Fitting a nanobody to a helix-turn-helix domain-containing protein

An arginine projected from a helix of the target, offering a binder both a positive charge to pair with and a long side chain to lie against. The target was a helix-turn-helix domain-containing protein from Betaproteobacteria, and the binder was a 118-residue nanobody. All structures and outcomes described here were model predictions, not experimental results.

Target sequence: MTKSFTPPGQMHLAGVPLPSLAPFNTDNQRELRIIRALATGARTREELDSIAGASNVPDAIAALRRKGLEIPAHREPVVDRDREVVYRGRYRFTDLDLIRTRHLWESA

Starting nanobody, numbered sequentially rather than by an antibody scheme: QVQLVQSGGGLVQAGGSLRLSCAASVRASRILFMGWYRQAPGKQRELVADINIVGEINYADSGKGRFTISRDNAKNTVYLQMNRLKPEDTAVYYCHARLRGGSGVDAWGQGTQVTVSS

This is the structural model for those sequences.
């Protein structure tokens, strides 16, 4: 799939101002695998390790954030097998993250 | 549950035109991307064109200059005008929508056959 992307002006979507929609780019294969995984849903660190085949997912997430993706994490308490409360985080793409990365997860 | 209802398509001679329509069961403000994919026999499904929630349009190279996508937000409907059709445009065309919210959930239309005879 080939895409042509016209650089956006700032646009109001349903009356809400939006930040820049400039396409995100990376040549890093680990980052691309993480992007494709997050495009299909929120993922735990462990799921990203498995899906992306990467040994340093936190470093890759940090790099993506420095390059301008938001990638919020949501933490939730869970009870482990020893009845202790532990916290498990999930990374996700925002709508803007999805728009900016669209060309990377829709084609090979 | 989002439903996409397609209309249009059919058989046309090379050089002809067709217009496809796709109506969504949800408001346009809930749709992040909406547009069209196609799949010819023995080939992978490919993007044809889409419109994102801020109105930016993307065209695949294969139809660029011949295809025009447009949207009527009041009707939650997108249209694909296909001009100067070629036999290689023959495929099943699928409407596609991705909803807001980061869930990764896609909706697909039922598909419509477009056949371009030489």
């Amino acid at each position: 799939m080939t895409k042509s992307f016209t650089p956006p002006g700032q646009m109001h979507l349903a009356g809400v101002p939006l930040p820049s929609l400039a396409p995100f780019n990376t040549d890093n294969q680990r980052e691309l695998r993480i992007i494709r995984a997050l495009a299909t849903g929120a993922r735990t660190r462990e799921e990203l390790d498995s899906i992306a085949g990467a040994s340093n997912v936190p470093d890759a997430i940090a790099a993506l954030r420095r390059k301008g993706l938001e990638i919020p994490a949501h933490r939730e308490p869970v009870v482990d097998r020893d009845r202790e409360v532990v916290y498990r985080g999930r990374y996700r793409f925002t709508d803007l993250d999805l728009i900016r990365t669209r060309h990377l997860w829709e084609s090979a | 549950q989002v439903q996409l209802v397609q209309s249009g398509g059919g058989l046309v001679q090379a050089g002809g035109s067709l217009r496809l329509s796709c109506a969504a069961s949800v408001r346009a403000s809930r749709i992040l991307f909406m547009g069209w994919y196609r799949q010819a026999p023995g080939k992978q499904r490919e993007l044809v064109a889409d419109i994102n929630i801020v109105g930016e349009i993307n065209y695949a190279d294969s139809g660029k200059g011949r295809f025009t996508i447009s949207r009527d937000n009041a009707k939650n409907t997108v249209y694909l005008q296909m001009n100067r059709l070629k036999p290689e445009d023959t495929a099943v065309y699928y409407c596609h929508a991705r909803l807001r919210g980061g869930s990764g959930v896609d909706a697909w239309g039922q598909g419509t056959q477009v056949t371009v005879s030489s």

The arginine, target R102, formed a salt bridge with binder D50 in CDR2 and a hydrogen bond with framework Y37. From CDR1, L32 and F33 covered the neighboring helical surface, while CDR3 reached target A39 and D95. Each variant was made by mutating the template, meaning the best nanobody so far, and only improvements were carried forward.

The R98Y, R100H form of the binder was predicted to grip the target far less tightly. In the template's CDR3, R98 hydrogen-bonded to the backbone of target A39, and R100 formed a salt bridge with target D95. Rings may have been poor substitutes for flexible, charged arginines, but the variant could not be placed reliably, and neither mutation could be singled out.

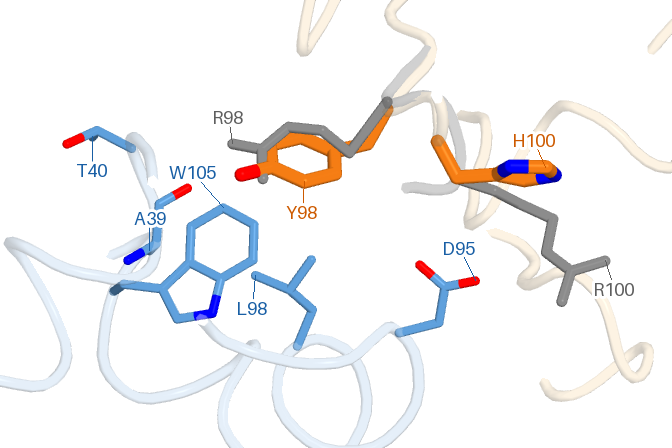
R98Y and R100H overlaid on the template's pose near target A39 and D95, with old side chains gray, new ones orange and target residues blue. The close-ups each come from a single predicted structure, whose polar contacts are dashed; only those that persist from model to model count as bonds in the text.

Against the template, the F33L, R100A variant lost heavily on predicted affinity. Binder F33 had rested against target I99, R102 and W105, so the pair removed a broad aromatic surface along with the salt bridge to target D95. No dependable pose emerged to show which loss mattered.

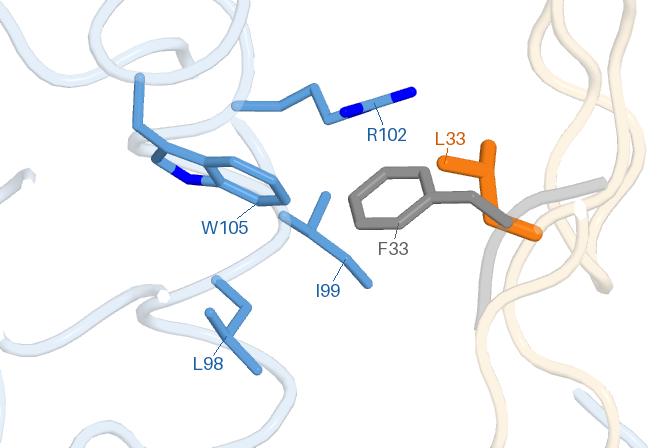
F33L overlaid on the template's pose among target L98, I99, R102 and W105.

For G55E with G101P, computed binding was lower, and the pose was uncertain. Binder G55 had only grazed target M11, whereas the backbone of G101 hydrogen-bonded to target D95. Proline lacks an amide hydrogen and restricts the backbone, so it could have disrupted that bond, although the new glutamate may also have contributed.

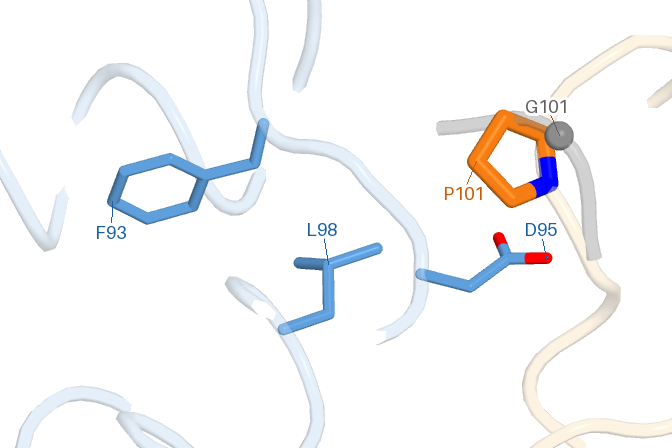
G101P overlaid on the template's pose beside target F93, D95 and L98.

R100A alone left the modelled binder about equally potent at binding. Alanine gave up the salt bridge and scarcely reached target D95, but the pose shifted and the backbone of binder G102 hydrogen-bonded to that aspartate, perhaps in compensation. The template was unchanged, and F33L now seemed the likelier cause of the earlier pair's loss.

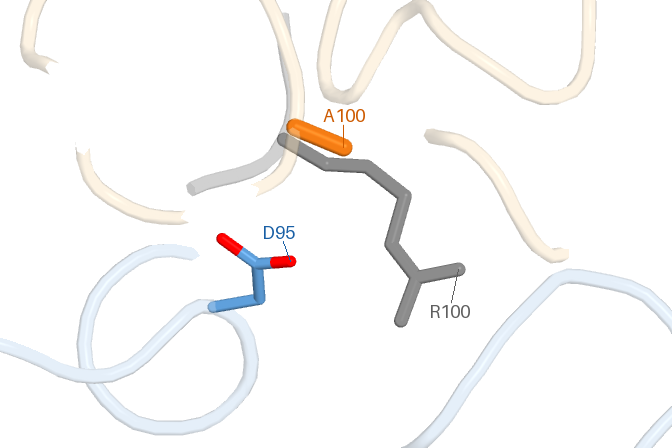
R100A beside target D95.

If R98L and S103T were made, binding would probably be severely compromised. Leucine's side chain could not replace the hydrogen bond from binder R98 to the backbone of target A39, while S103 had merely brushed target T40 and G41. No reliable pose was found. Both variants lacking R98 had fared badly, which implicated that arginine without isolating it.

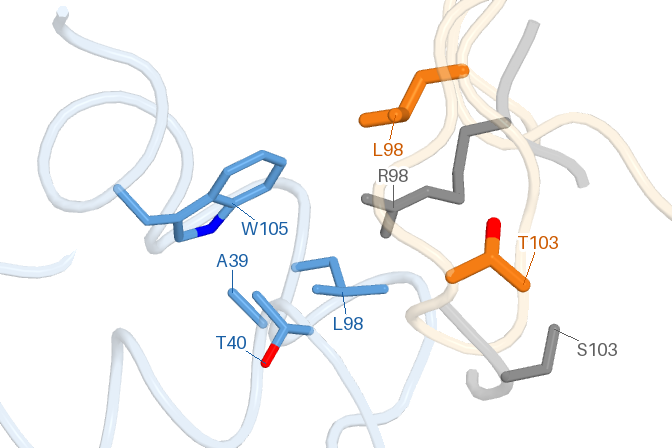
R98L and S103T near target A39, T40, L98 and W105.

Under F33L and I53T, the predicted interface became much weaker, with no well-defined arrangement. Besides removing the aromatic ring, this variant put a smaller, polar residue where binder I53 had met target L13. Either mutation could have cost hydrophobic contact.

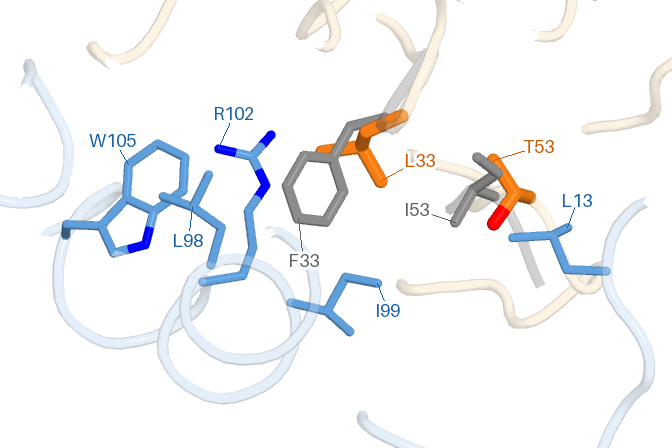
F33L and I53T overlaid on the template's pose near target L13, I99, R102 and W105.

The N58L form was predicted to grip the target more tightly. The asparagine in CDR2 had made only glancing contact with target F5, whereas leucine settled against target R102 and H103. A nonpolar side chain plausibly suited this spot because arginine's aliphatic stem and histidine's ring both offer packing surface despite their polar atoms. N58L entered the template.

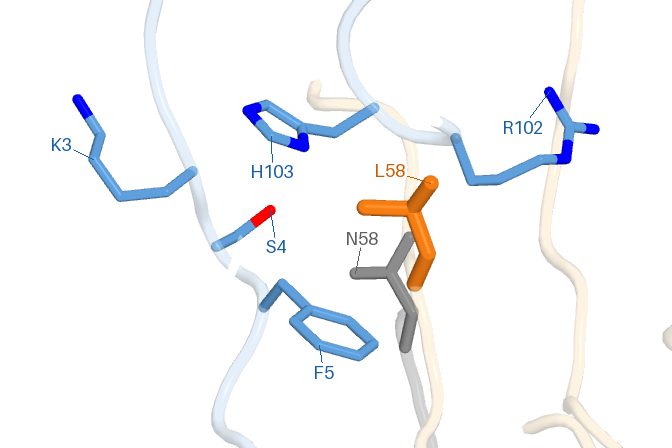
N58L with target F5, R102 and H103.

Against this new template, the L58T variant lost on computed affinity. The shorter threonine only skimmed target R102 and E106. As the pose shifted, binder L47 gained contact with target E106, but Y37 lost its hydrogen bond to target R102. Together with the asparagine result, this suggested that position 58 benefited from leucine's larger nonpolar surface.

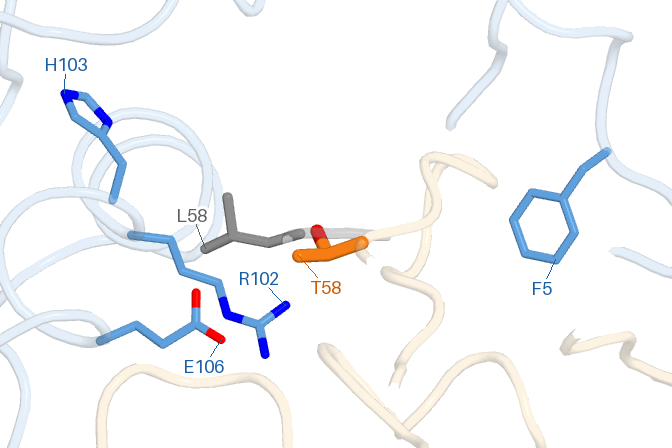
L58T with target F5, R102, H103 and E106.

For L32I with D50P, predicted binding was far lower. Binder L32 had nestled against target D95, L98 and I99, and D50 had paired with target R102. Isoleucine moved the side-chain branch toward the backbone, while proline removed the charge and may have distorted the start of CDR2. Without a trustworthy pose, both explanations remained tentative.

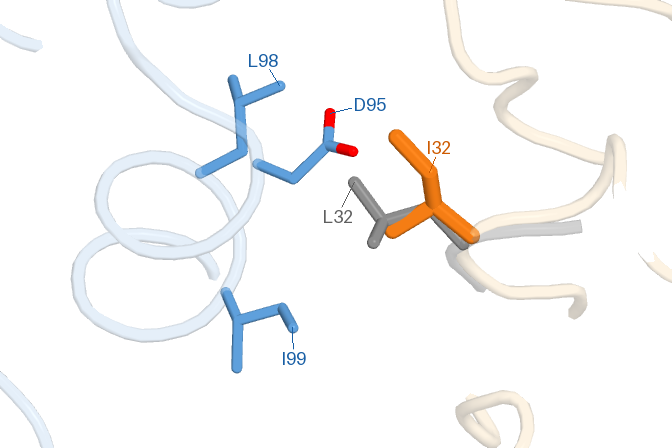
L32I overlaid on the template's pose against target D95, L98 and I99.

Y59D with G104Y rendered the modelled binder much less potent at binding and left its placement unresolved. Binder Y59 had made a backbone hydrogen bond to target S4, and G104 had lightly touched target T40. Trading a ring for a charge in CDR2 or adding bulk in CDR3 might have been responsible, but these contacts did not reveal which.

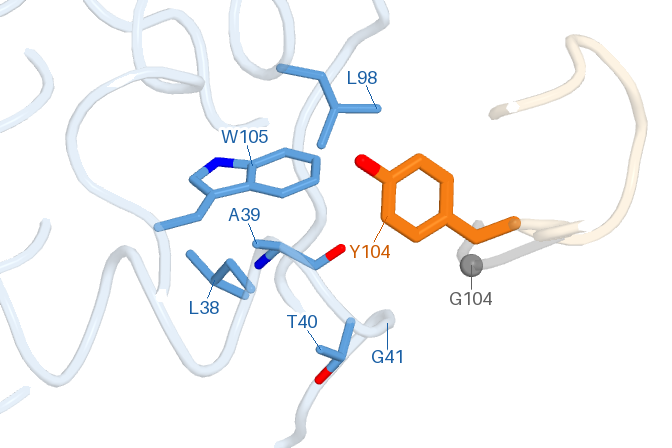
G104Y overlaid on the template's pose near target L38, A39, T40 and G41.

If G102Q were made, binding would probably be about the same. Neither glycine nor glutamine at this CDR3 position kept a lasting contact with the target, and the mutation was not adopted.

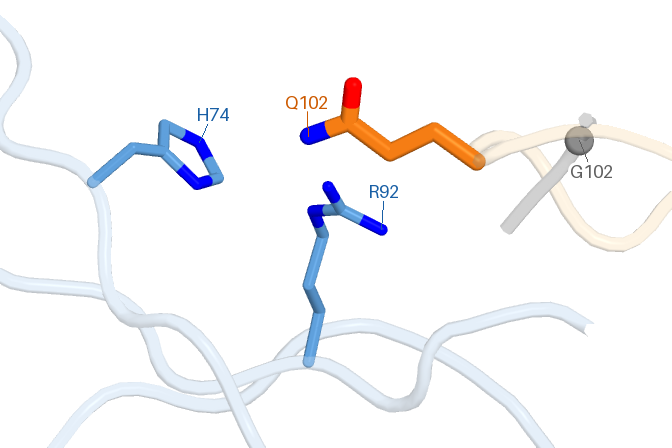
G102Q with target H74 and R92.

Under L32H and D50K, the computed interface became far weaker and had no clear geometry. Lysine put a positive charge where binder D50 had paired with target R102, probably turning attraction into repulsion. Histidine, however, also brought a polar ring to the hydrophobic target residues L98 and I99, so the charge reversal could not take sole blame.

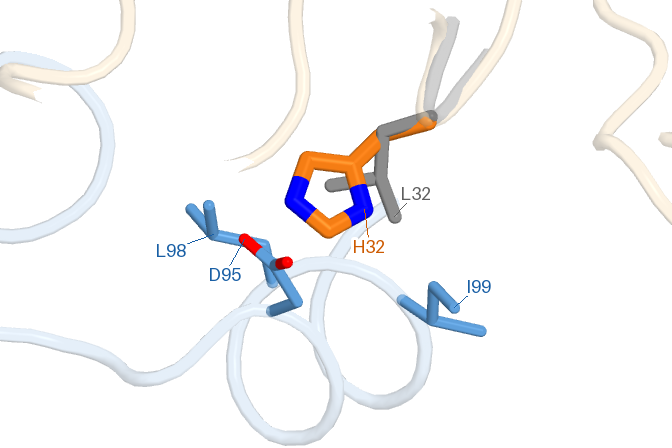
L32H overlaid on the template's pose against target D95, L98 and I99.

The I57K form was expected to grip the target about as tightly as the template. Binder I57 had only skirted target S4, F5 and T6, and in the shifted pose lysine made no persistent contact. There was apparently little to lose at this edge of CDR2, and the template kept its isoleucine.

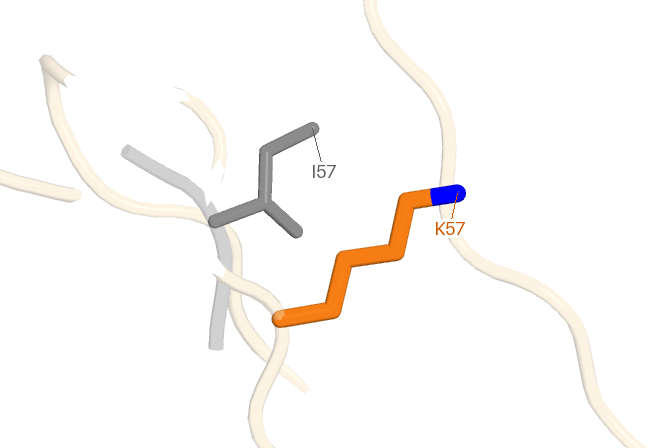
I57K, with no target residue close enough to be drawn.

Against the template, the L32M, G101R variant lost badly on predicted affinity and could not be positioned with confidence. Methionine kept position 32 hydrophobic but changed the shape presented to target L98 and I99. Arginine added bulk to a glycine whose backbone bonded to target D95. Either change could have spoiled a close fit around that aspartate.

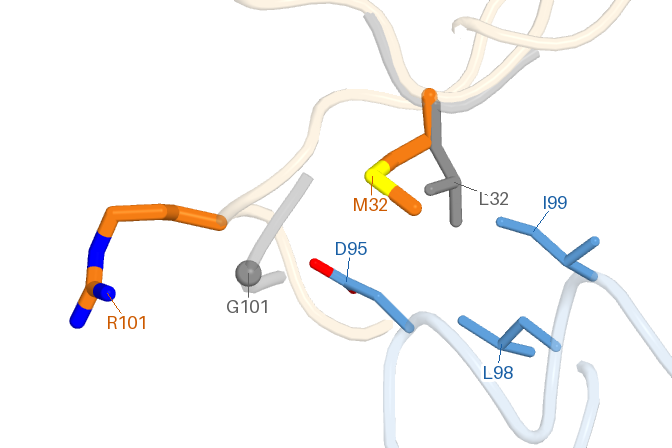
L32M and G101R overlaid on the template's pose near target D95, L98 and I99.

For N52E with I57L, modelled binding was much lower, with no settled pose. Binder N52 had lain just within reach of target I99. Because position 57 had tolerated lysine, suspicion fell on the glutamate, which may have brought an unpaired charge against a hydrophobic surface.

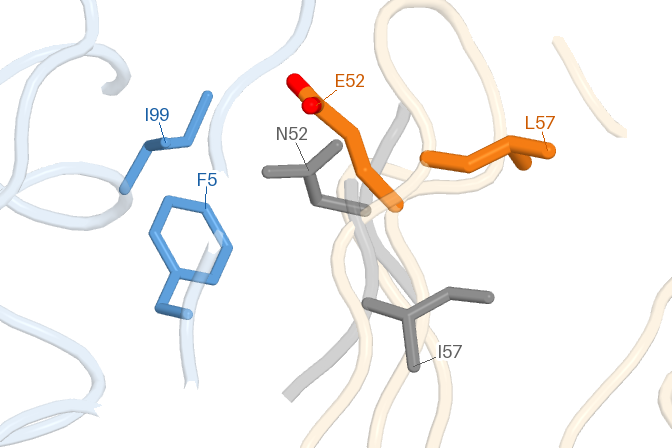
N52E and I57L overlaid on the template's pose near target F5 and I99.

E56G with R100A was predicted to make the binder more potent at binding. Binder E56 had leaned on target F5 and P8, whereas glycine held no stable contact, and alanine again surrendered the salt bridge to target D95. The pose shifted, and binder V54 lost its packing against target L21. These losses did not explain the gain. R100A had been neutral in the starting design, which hinted at a role for E56G, perhaps through a more flexible CDR2, but that mutation was never tested alone. Both joined N58L in the template.

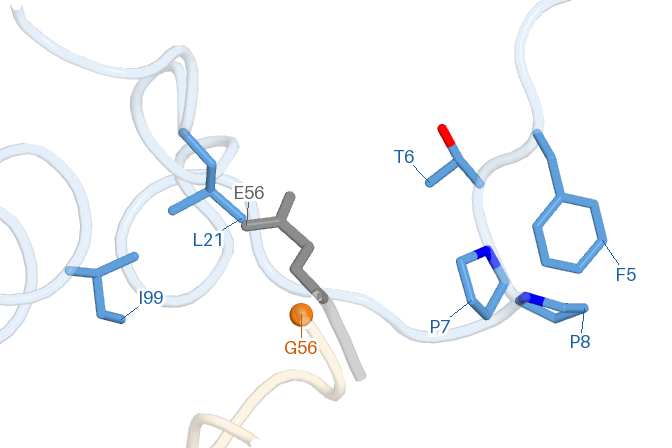
E56G near target F5, P8 and L21.

If F33L alone were made in this template, binding would probably be greatly impaired. Phenylalanine had spanned target L98, I99, R102 and W105, and with leucine no convincing pose remained. This variant isolated what the earlier pairs had suggested: hydrophobicity alone was insufficient at position 33, where the broad, flat ring appeared to be needed.

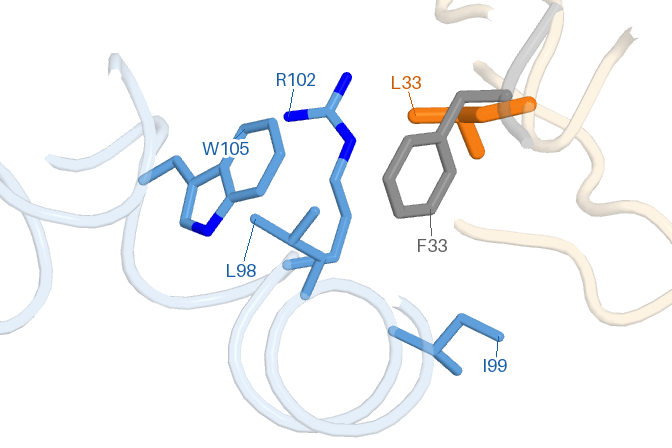
F33L overlaid on the template's pose among target L98, I99, R102 and W105.

Under G102Q and G104Y, the predicted interface became stronger. Binder G102 had hardly met target D95, and G104 had lacked any consistent contact. In the shifted pose, Q102 lay against target T94 and D95 and made a backbone hydrogen bond to D95. Y104 covered target A39, T40 and G41 and hydrogen-bonded to the backbone of target L38 and F93. Tyrosine can suit such a surface by combining a ring for packing with a hydroxyl for exposed peptide groups.

Both mutations entered the template. G102Q had been neutral in an earlier background, but here both residues engaged the target, so the credit could not be divided. The result also suggested that the previous loss with G104Y had come from its partner Y59D or from the different template.

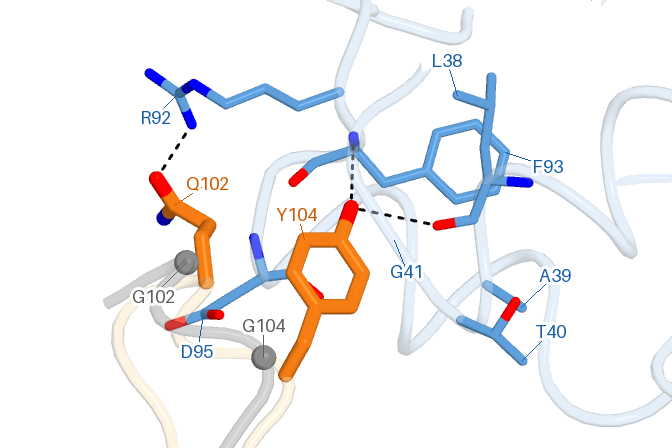
G102Q and G104Y with target L38, A39, T40, G41, F93 and D95.

The L32T form was predicted to grip the target far less tightly. Threonine hydrogen-bonded to target D95 and still touched I99, but lost leucine's contact with target L98. The pose shifted, bringing binder L47 against target E106 and V54 against target L21. Meanwhile, binder L58 lost its packing with target H103, R98 its packing with target W105, and Q102 its backbone bond to target D95. The new contacts apparently could not repay the loss of hydrophobic fit and the wider disturbance, and the template retained leucine.

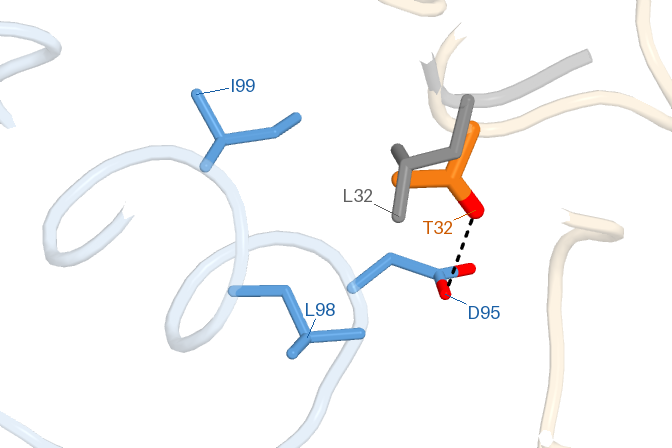
L32T against target D95, L98 and I99.

The best design overall carried E56G, N58L, R100A, G102Q and G104Y. Its predicted binding was far better than that of the starting nanobody, and its interface was modelled with confidence.

Final sequence: QVQLVQSGGGLVQAGGSLRLSCAASVRASRILFMGWYRQAPGKQRELVADINIVGGILYADSGKGRFTISRDNAKNTVYLQMNRLKPEDTAVYYCHARLAGQSYVDAWGQGTQVTVSS

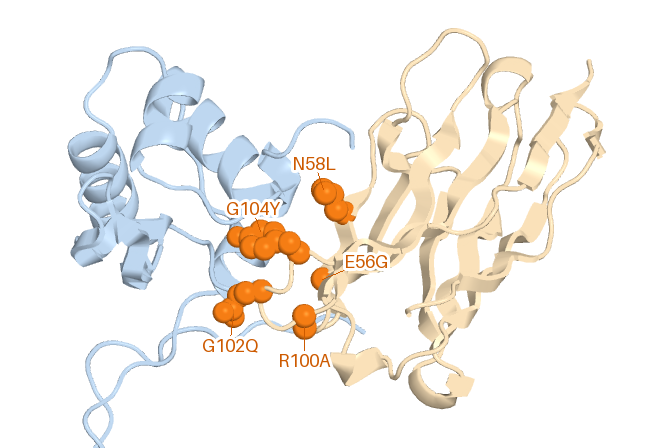
The whole final complex, with the target pale blue, the binder pale orange and the side chains that differ from the start shown as orange spheres.

The predictions favored a binder that covered the helical patch of target L98, I99, R102 and W105 with well-fitted hydrophobic side chains. Leucine at binder position 32 and phenylalanine at 33 had the clearest support, since a single substitution at either caused a large loss. Leucine at 58 extended this packing across target R102 and H103 and outperformed both polar alternatives.

Around that core, the favored design held target R102 with an aspartate at binder position 50 and a tyrosine at 37, and reached the backbone of target A39 with an arginine at 98. It kept a neutral asparagine at 52 beside target I99, bonded to target D95 through the backbone of G101 and Q102, and laid a tyrosine at 104 over target A39 to G41. These preferences were less certain because they rested on contacts and paired mutations. The salt bridge from binder R100 and the side chains of E56 and I57 appeared dispensable.

The predictions argued against shrinking the side chains at binder positions 32 and 33 or putting a small polar residue at 58. More tentatively, they disfavored removing the charges at 50 and 98, adding acidic residues at 52 or 59, and replacing the glycine at 101.